# Tracing side-chain swaps in a minibinder for a diguanylate cyclase-like protein

The target is a diguanylate cyclase (GGDEF)-like protein from Micromonosporaceae.

Target sequence: MRLLTAVALGILLGRLTSRPRIRRLTDNITATRALLRAAQHAGNHDSLTGLPNRSCAEQFYVQRAEIDRHPTVLALVDLDRFKTFNDTYGHHVGDTVIRTAADRLSTIAQEAYGFAARLSGDEFLLVLPAAEITAVTEALDHLTDPATLYTDDGEITVRLQASAGITVNDGTDLITFADMLHRADIALHHAKHRRGTCVTYEPRMRMPRNAERHGPRRRDQHPTA

Starting binder sequence: NDDEDDEMAEYIQDLLDRLQDLILEFSKLPPDDPEYNDKLDEAIDLMVEIKELLVEGIAKNKKKFEKYLARFHYLYFILSLIVEQKEEEKK

The predicted pose of the binder on its target:
Amino acid sequence: MRLLTAVALGILLGRLTSRPRIRRLTDNITATRALLRAAQHAGNHDSLTGLPNRSCAEQFYVQRAEIDRHPTVLALVDLDRFKTFNDTYGHHVGDTVIRTAADRLSTIAQEAYGFAARLSGDEFLLVLPAAEITAVTEALDHLTDPATLYTDDGEITVRLQASAGITVNDGTDLITFADMLHRADIALHHAKHRRGTCVTYEPRMRMPRNAERHGPRRRDQHPTA
Amino acid sequence: NDDEDDEMAEYIQDLLDRLQDLILEFSKLPPDDPEYNDKLDEAIDLMVEIKELLVEGIAKNKKKFEKYLARFHYLYFILSLIVEQKEEEKK
Repeated sequence: MRLLTAVALGILLGRLTSRPRIRRLTDNITATRALLRAAQHAGNHDSLTGLPNRSCAEQFYVQRAEIDRHPTVLALVDLDRFKTFNDTYGHHVGDTVIRTAADRLSTIAQEAYGFAARLSGDEFLLVLPAAEITAVTEALDHLTDPATLYTDDGEITVRLQASAGITVNDGTDLITFADMLHRADIALHHAKHRRGTCVTYEPRMRMPRNAERHGPRRRDQHPTA
Repeated sequence: NDDEDDEMAEYIQDLLDRLQDLILEFSKLPPDDPEYNDKLDEAIDLMVEIKELLVEGIAKNKKKFEKYLARFHYLYFILSLIVEQKEEEKK
């Protein structure tokens, strides 16, 4: 149902006199988590973490930035040294690392009225209103909080670390989700040289040929990303 | 002026809080519940009202109303995901 235009517009007067502000702060975070949980289904979320998947994040970006032209930030986040955790402690500990990262990234994204999504493995995506660009740094800082992992040899405490590539659409031009992701990937490549950092995409940035994510060179296919 | 904008922003915030609660209530209804369509219509009617106020607010003071617009888009998108899931369950 399109639900266009039932022209009912006249409730303004009854609402101006209430005491409106006290109830909302303490319930909002709990309600936002409940709403995200209620929206989950197999086609729109990652089963390991419960985060939105790439398709869901793309839908949000398309609605916000391509259709409504609102300024939007996209950040591609990659956990530093995740393969080392898997190789050292096994896949079950690696899954715990992924769930911990997902929860921490999602908390910050939800507070910014954006989405954290899991793309694959140890890669995550933040799609945020551009006014909330500092939430990317806050999310990376939150990842470094101590995390307890339970290994075959007992309990360990670690601090996760991640690198991020950031792309900004300021709302003046149409930039597709694929282009935003590609730019974020370029910026992420530069961020990985320093580990634990954010780099914002700039038009002069280039991806070296041997750092391309799609593997060895073949006939020209236009990359996805 | 500024006082009118503050009152309007506070009213929009109250409506957004109500919309959030309404979406959560709707999310708990099975798709064959007799109140399903009425609750969805109630949420949609509220969203129309909020959108009209936000259009006016953004035109008057974009910076003040931008965060409420961001919250509105977030809630709208969440509802659309919930509806999509429930309609798939109906078969």

All structures and outcomes described here are a model's predictions, plausible but untested by experiment.

## 1. Asp14Arg/Leu24Tyr/Glu84Phe

In the binder's first helix, Asp14 grazes target Pro20, and Leu24 rests against target Ala34 and Leu35. Glu84, in its third helix, has no regular partner. Predicted affinity falls far below that of the parent sequence, here the starting design. The model cannot place the variant reliably. Tyrosine may be too bulky for position 24, but any of the swaps could be responsible.

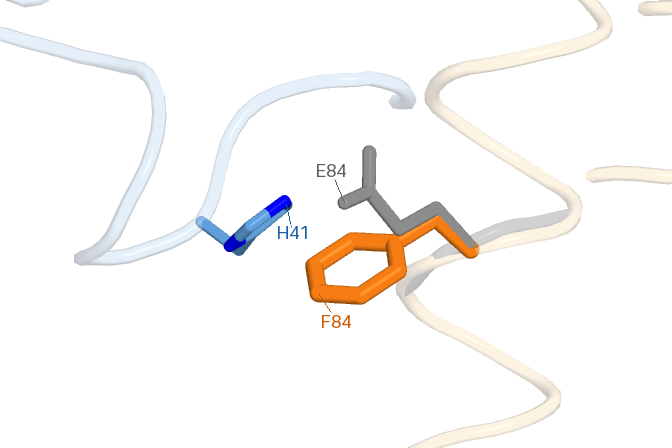
Glu84Phe near target His41, overlaid on the parent's pose, with the old side chain gray, the new one orange and target residues blue. The close-ups each come from a single predicted structure, whose polar contacts are dashed; only those that persist from model to model count as bonds in the text.

## 2. Tyr11Glu/Leu24Phe/Val48Ile

Binder Leu24 again gives up its aliphatic contact with target Ala34 and Leu35, while Tyr11 and Val48 have no lasting contacts across the interface. Grafting these swaps onto the parent sequence greatly loosens its predicted grip, and no dependable pose emerges. A second ring at position 24 adds to the suspicion of crowding, though neither ring is tested alone.

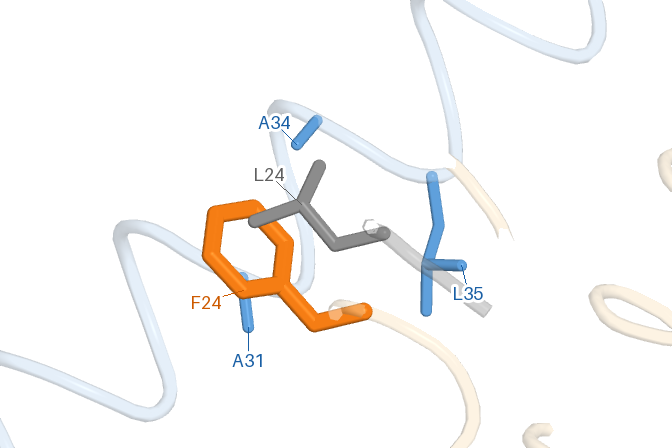
Leu24Phe with target Ala31, Ala34 and Leu35.

## 3. Leu15Lys/Glu52Gln/Ile82Val

Of these binder residues, only Ile82 consistently meets the target, at Ala38 and Ala39. Modelled binding deteriorates versus the parent sequence, and the binder's placement becomes uncertain. Valine may fall short of the two alanines, or a charge at position 15 may unsettle the binder's fold.

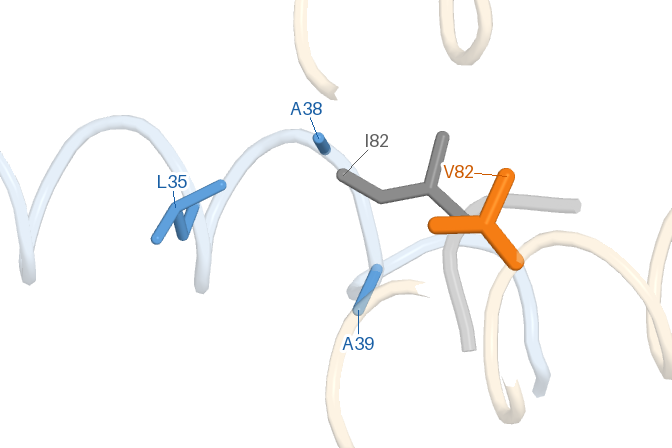
Ile82Val with target Leu35, Ala38 and Ala39.

## 4. Ile23Met/Lys67Arg/Gln85Asn

Binder Ile23 leans on target Leu35, Lys67 skims target Tyr113, and Gln85 lies against target His41. With these swaps, the binder is predicted to bind much more readily, and the variant becomes the parent sequence.

The pose adjusts, with Met23 still on target Leu35. Arg67 lies along target Tyr113, hydrogen-bonds to the backbone of target Glu111 and forms a salt bridge with target Glu132. Asn85 keeps the His41 contact and hydrogen-bonds to the target backbone at Ala38, Ala39 and Gln40. Binder Ala70 and Tyr76 also gain contacts with target Tyr113 and Gln63, respectively. Polar anchors at both ends of the third helix may explain the gain, although no swap can take sole credit.

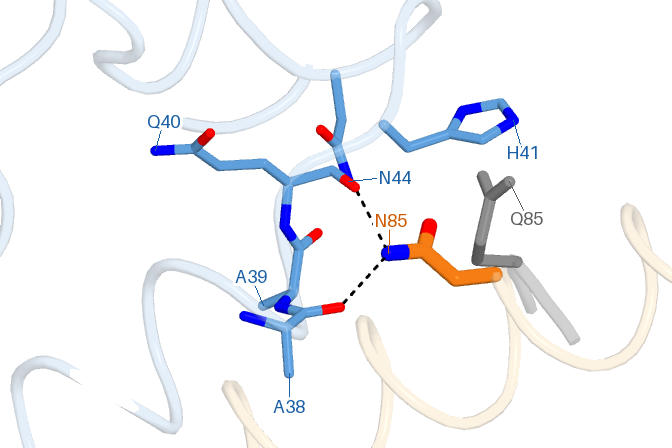
Gln85Asn with target Ala38, Ala39, Gln40, His41 and Asn44.

## 5. Leu81Met

Binder Leu81, in the third helix, sits against target Ala39. The methionine variant is predicted to be a far weaker binder than the parent sequence, with no trustworthy pose. Both side chains are hydrophobic, so shape probably matters: compact, branched leucine may fit where a longer, more flexible chain does not.

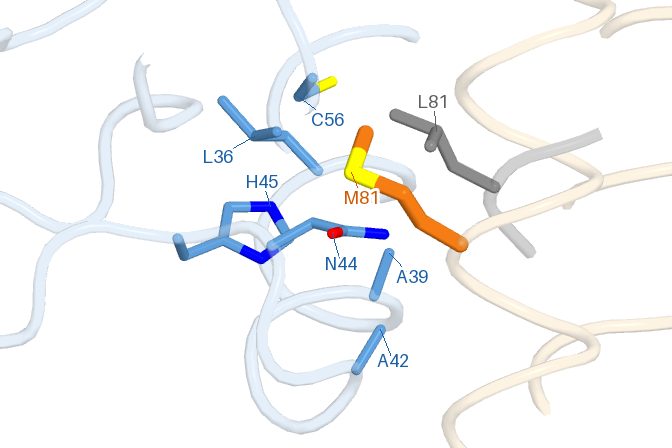
Leu81Met with target Leu36, Ala39, Ala42, Asn44, His45 and Cys56.

## 6. Arg67Asn

Binder Arg67 engages the target's Glu111 backbone, Tyr113 and Glu132. In the asparagine variant, predicted recognition of the target is much poorer, and the model settles on no clear arrangement. This single swap shows that position 67 matters, probably because a short, neutral amide supplies neither arginine's reach nor its charge.

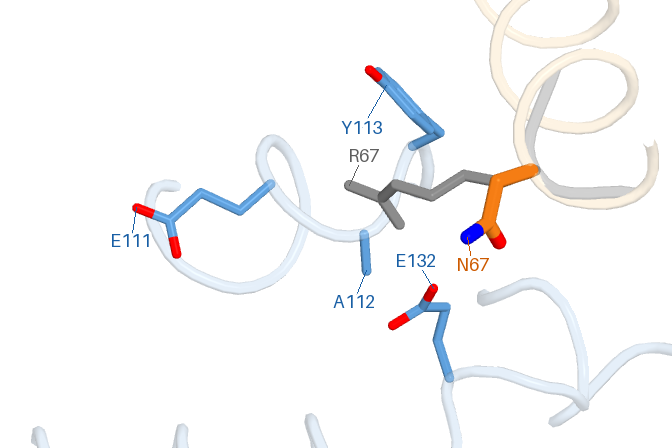
Arg67Asn, overlaid on the parent's pose, with target Glu111, Ala112, Tyr113 and Glu132.

## 7. Gln13Asp/Glu88Asn

Binder Gln13 and Glu88 only brush target Asn28 and His41, respectively. The variant's computed affinity roughly matches that of the parent sequence, which is retained. In a somewhat altered pose, Asp13 grazes target Arg24 and Asn88 has no regular partner. Both positions appear peripheral.

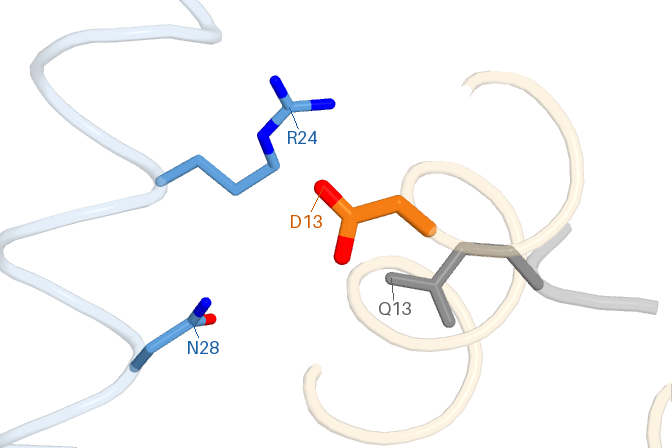
Gln13Asp with target Arg24 and Asn28.

## 8. Arg67Lys/Arg71Trp/Ile78Phe

Binder Arg67 holds the target's Glu111, Tyr113 and Glu132. Arg71 touches that same tyrosine and hydrogen-bonds to target Asn28, while Ile78 nestles among target Leu35, Leu36 and Phe115. Introducing these swaps sharply loosens the predicted grip and leaves the pose unresolved. Lysine keeps the charge but lacks arginine's broad hydrogen-bonding group, and either new ring could crowd the interface.

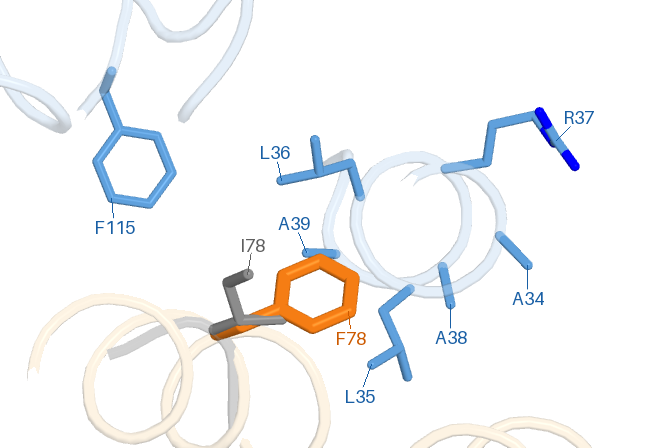
Ile78Phe, overlaid on the parent's pose, with target Leu35, Leu36, Phe115 and neighbouring residues.

## 9. Ala70Asn

Binder Ala70 sets its methyl group against target Tyr113 and Pro129. Predicted binding improves over the parent sequence, and the swap is carried forward. Asn70 keeps both contacts and adds a hydrogen bond to target Arg64, while a shift in pose separates binder Leu69 from target His70. A modest amide seems to reach a polar partner without disturbing the main contacts nearby.

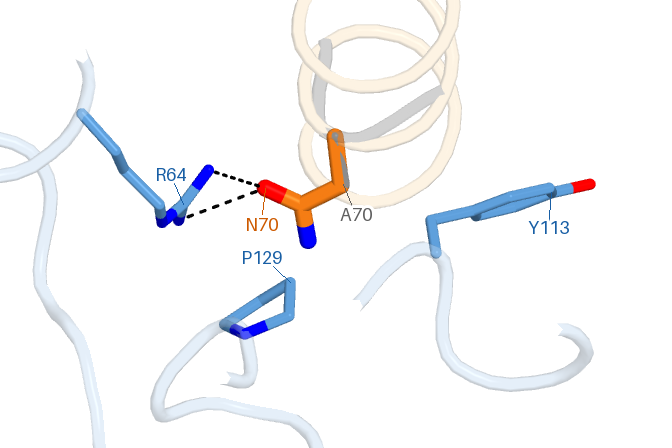
Ala70Asn with target Arg64, Tyr113 and Pro129.

## 10. Met47Leu

Met47, in the binder's second helix, makes no persistent contact with the target. Carrying leucine there, the binder is expected to bind far less readily than the parent sequence. It adopts a different pose, yet Leu47 has no target partner either. The contacts do not explain the loss, though altered packing within the binder is possible.

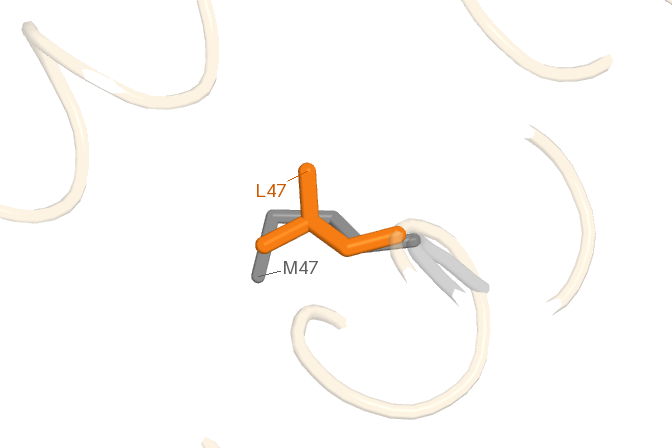
Met47Leu, with the parent overlaid on the new pose and no target residue near enough to draw.

## 11. Ser27Thr/Tyr76Arg

Binder Ser27, in the first helix, just reaches target Ala38, and Tyr76, in the third, rests on target Gln63. The resulting variant is the stronger binder in the model and becomes the parent sequence. With some repositioning, Thr27 settles against target Ala38, and Arg76 forms a salt bridge with target Asp68. Threonine's extra methyl group and the new charge pair could each contribute.

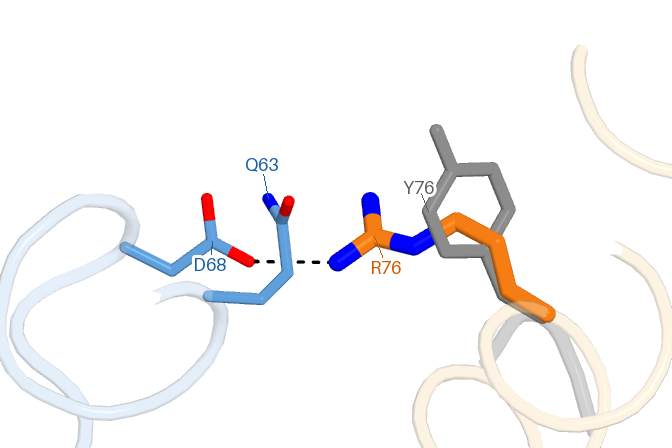
Tyr76Arg with target Gln63 and Asp68.

## 12. Asn70Trp

Binder Asn70 hydrogen-bonds to target Arg64 and touches target Tyr113 and Pro129. With tryptophan, modelled recognition is much poorer than for the parent sequence.

Trp70 spreads across target Phe60, Arg64, His70, Tyr113, Leu128 and Pro129, and hydrogen-bonds to the Tyr113 backbone. Binder His73 and Tyr74 gain contacts too. However, the hydrogen bond to target Arg64 disappears, and binder Arg67 loses its hold on target Glu111, Tyr113 and Glu132. The large ring apparently buys extra surface at the cost of a more valuable anchor.

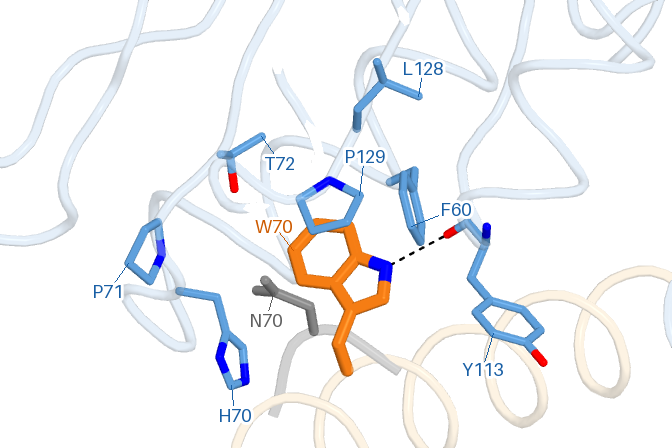
Asn70Trp with target Phe60, His70, Tyr113, Leu128, Pro129 and neighbouring residues.

## 13. Arg67Leu/Arg71Val/Glu84Gln

Binder Arg67 and Arg71 both lie against target Tyr113, with Arg67 also bonding to target Glu111 and Glu132. Binder Glu84 skims target Asn44. The variant's predicted affinity drops steeply relative to the parent sequence.

The binder moves: Leu67 merely grazes target Ile22, Val71 has no stable partner, and Gln84 brushes target Gln59. Binder Gln20 also loses its hydrogen bond to target Asn28. Removing Arg67 is a likely contributor, given trial 6.

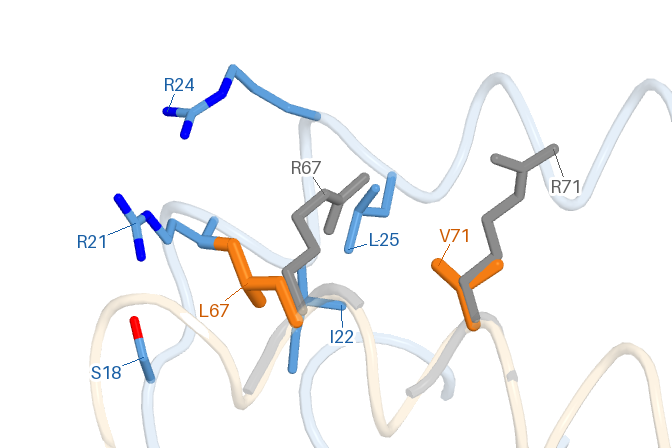
Arg67Leu and Arg71Val, with the parent overlaid on the new pose, near target Ser18, Arg21, Ile22, Arg24 and Leu25.

## 14. Leu24Ile/His73Tyr/Phe77Tyr

Binder Leu24 touches target Ala31 and Leu35, His73 hydrogen-bonds to target His70, and Phe77 sits among target Cys56, Gln59, Phe60 and Phe115. Grafting in these swaps greatly weakens the predicted grip.

In the shifted pose, Tyr73 gains contacts, including a hydrogen bond to target Asp68. But Ile24 disengages, and Tyr77 keeps only target Cys56 and Gln59, losing both phenylalanines. A hydroxyl may be unwelcome in that nonpolar patch, though the swaps' effects cannot be separated.

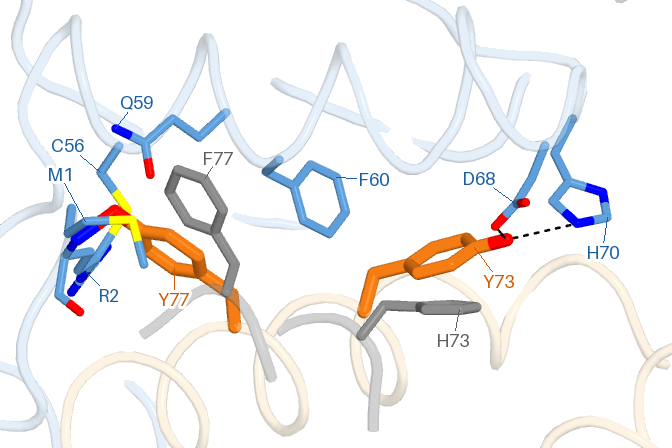
Phe77Tyr and His73Tyr with target residues including Cys56, Gln59, Phe60, Asp68 and His70.

## 15. Gln20Ile/Leu81His

Binder Gln20 hydrogen-bonds to target Asn28 and touches target Ala31, while Leu81 contacts target Ala39 and Cys56. Computed binding deteriorates severely versus the parent sequence.

The pose moves, and Ile20 meets target Asn28 without a hydrogen bond. His81 keeps target Ala39 and bonds to target Asn44, but leaves Cys56. Each swap plausibly mismatches its surroundings, putting a hydrocarbon beside an amide and a polar ring where leucine fits.

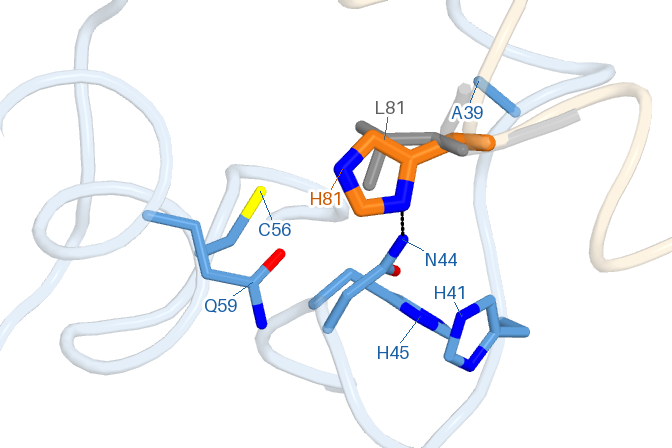
Leu81His with target Ala39, His41, Asn44, His45, Cys56 and Gln59.

## 16. His73Glu/Ile78Pro

Binder His73 pairs with target His70, and Ile78 fills the space by target Leu35, Leu36 and Phe115. So modified, the binder is predicted to bind much less readily, and its position cannot be assigned with confidence. Proline lacks a backbone amide hydrogen and may kink the third helix. The glutamate could also be repelled by target Asp68.

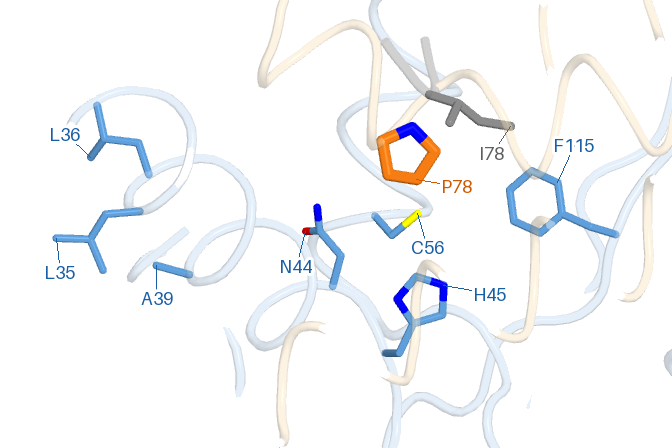
Ile78Pro with target Leu35, Leu36, Phe115 and neighbouring residues.

## 17. Leu24Ala

Binder Leu24 rests on target Ala31 and Leu35. Built from the parent sequence, the alanine variant is the weaker binder by prediction. Ala24 no longer holds contact with the target, binder Gln20 loses its hydrogen bond to target Asn28, and binder Thr27 and Ile82 part from target Ala38. Leucine seems to seat this side of the binder. Together with the ring and isoleucine variants, this suggests that both size and shape count here.

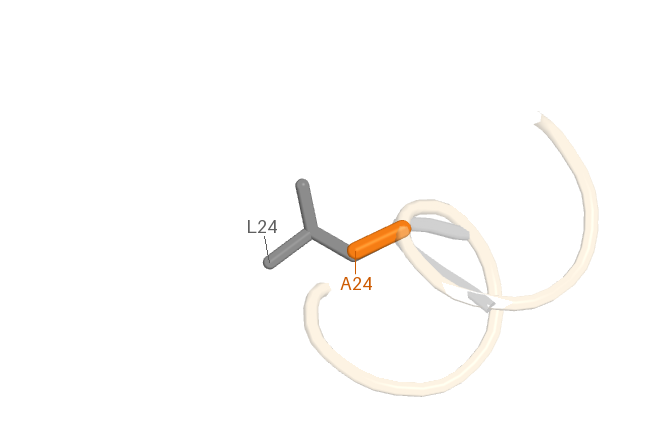
Leu24Ala, with the parent overlaid on the new pose and no target residue near enough to draw.

## 18. Arg67Asn/Arg71Leu/Phe77Met

Binder Arg67 ties down target Glu111 and Glu132 and shares target Tyr113 with Arg71. Binder Phe77 contacts target Cys56, Gln59, Phe60 and Phe115. In this variant, predicted recognition is far poorer, with no credible pose. Arg67Asn is heavily penalized alone in trial 6, so little can be concluded about the other swaps.

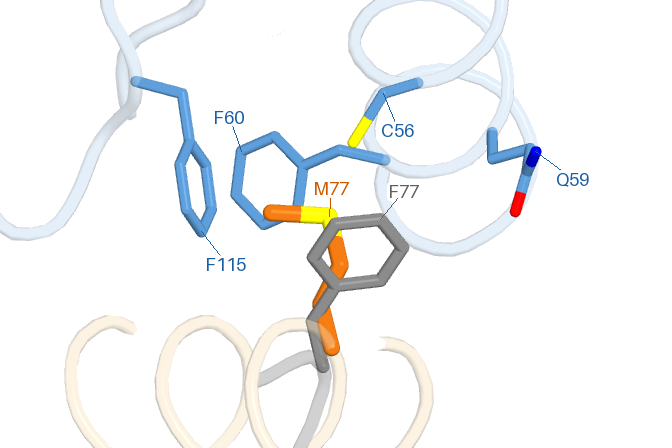
Phe77Met, overlaid on the parent's pose, with target Cys56, Gln59, Phe60 and Phe115.

## The final design

The best design comes from trial 11 and carries Ile23Met/Ser27Thr/Lys67Arg/Ala70Asn/Tyr76Arg/Gln85Asn. Its interface is modelled with confidence, and its predicted binding is far better than that of the starting design.

Final binder sequence: NDDEDDEMAEYIQDLLDRLQDLMLEFTKLPPDDPEYNDKLDEAIDLMVEIKELLVEGIAKNKKKFERYLNRFHYLRFILSLIVENKEEEKK

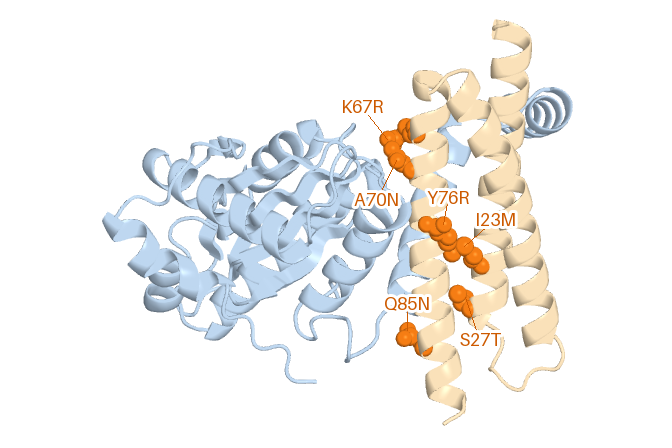
The final complex, with the target pale blue, the binder pale orange and side chains that differ from the start as orange spheres.

## What this target wants from a binder

The predictions favor a hydrophobic centre with polar anchors, carried mostly by the binder's third helix. Binder Tyr74, Phe77 and Ile78 surround target Phe115, while Leu81 and Ile82 cover target Ala39. From the first helix, Met23 and Leu24 meet target Leu35, and Thr27 meets target Ala38. Single swaps support leucine at 24 and 81, whereas Tyr74 is never varied.

Around that centre, the model favors arginine at binder position 67 for target Glu111, Tyr113 and Glu132, and a small amide at 70 for target Arg64. Arg76, facing target Asp68, and Asn85, bonding to the target backbone, arrive in favorable combinations. Binder Gln20 and His73 add hydrogen bonds to target Asn28 and His70.

The predictions argue against shortening or neutralizing binder position 67, placing a bulky ring at 70, or replacing Leu24 or Leu81. Combined swaps also cast doubt on a hydroxyl at 77 and a ring or proline at 78. Even Met47, away from the target, resists a conservative swap, and extra contacts are not favored when they displace an established anchor.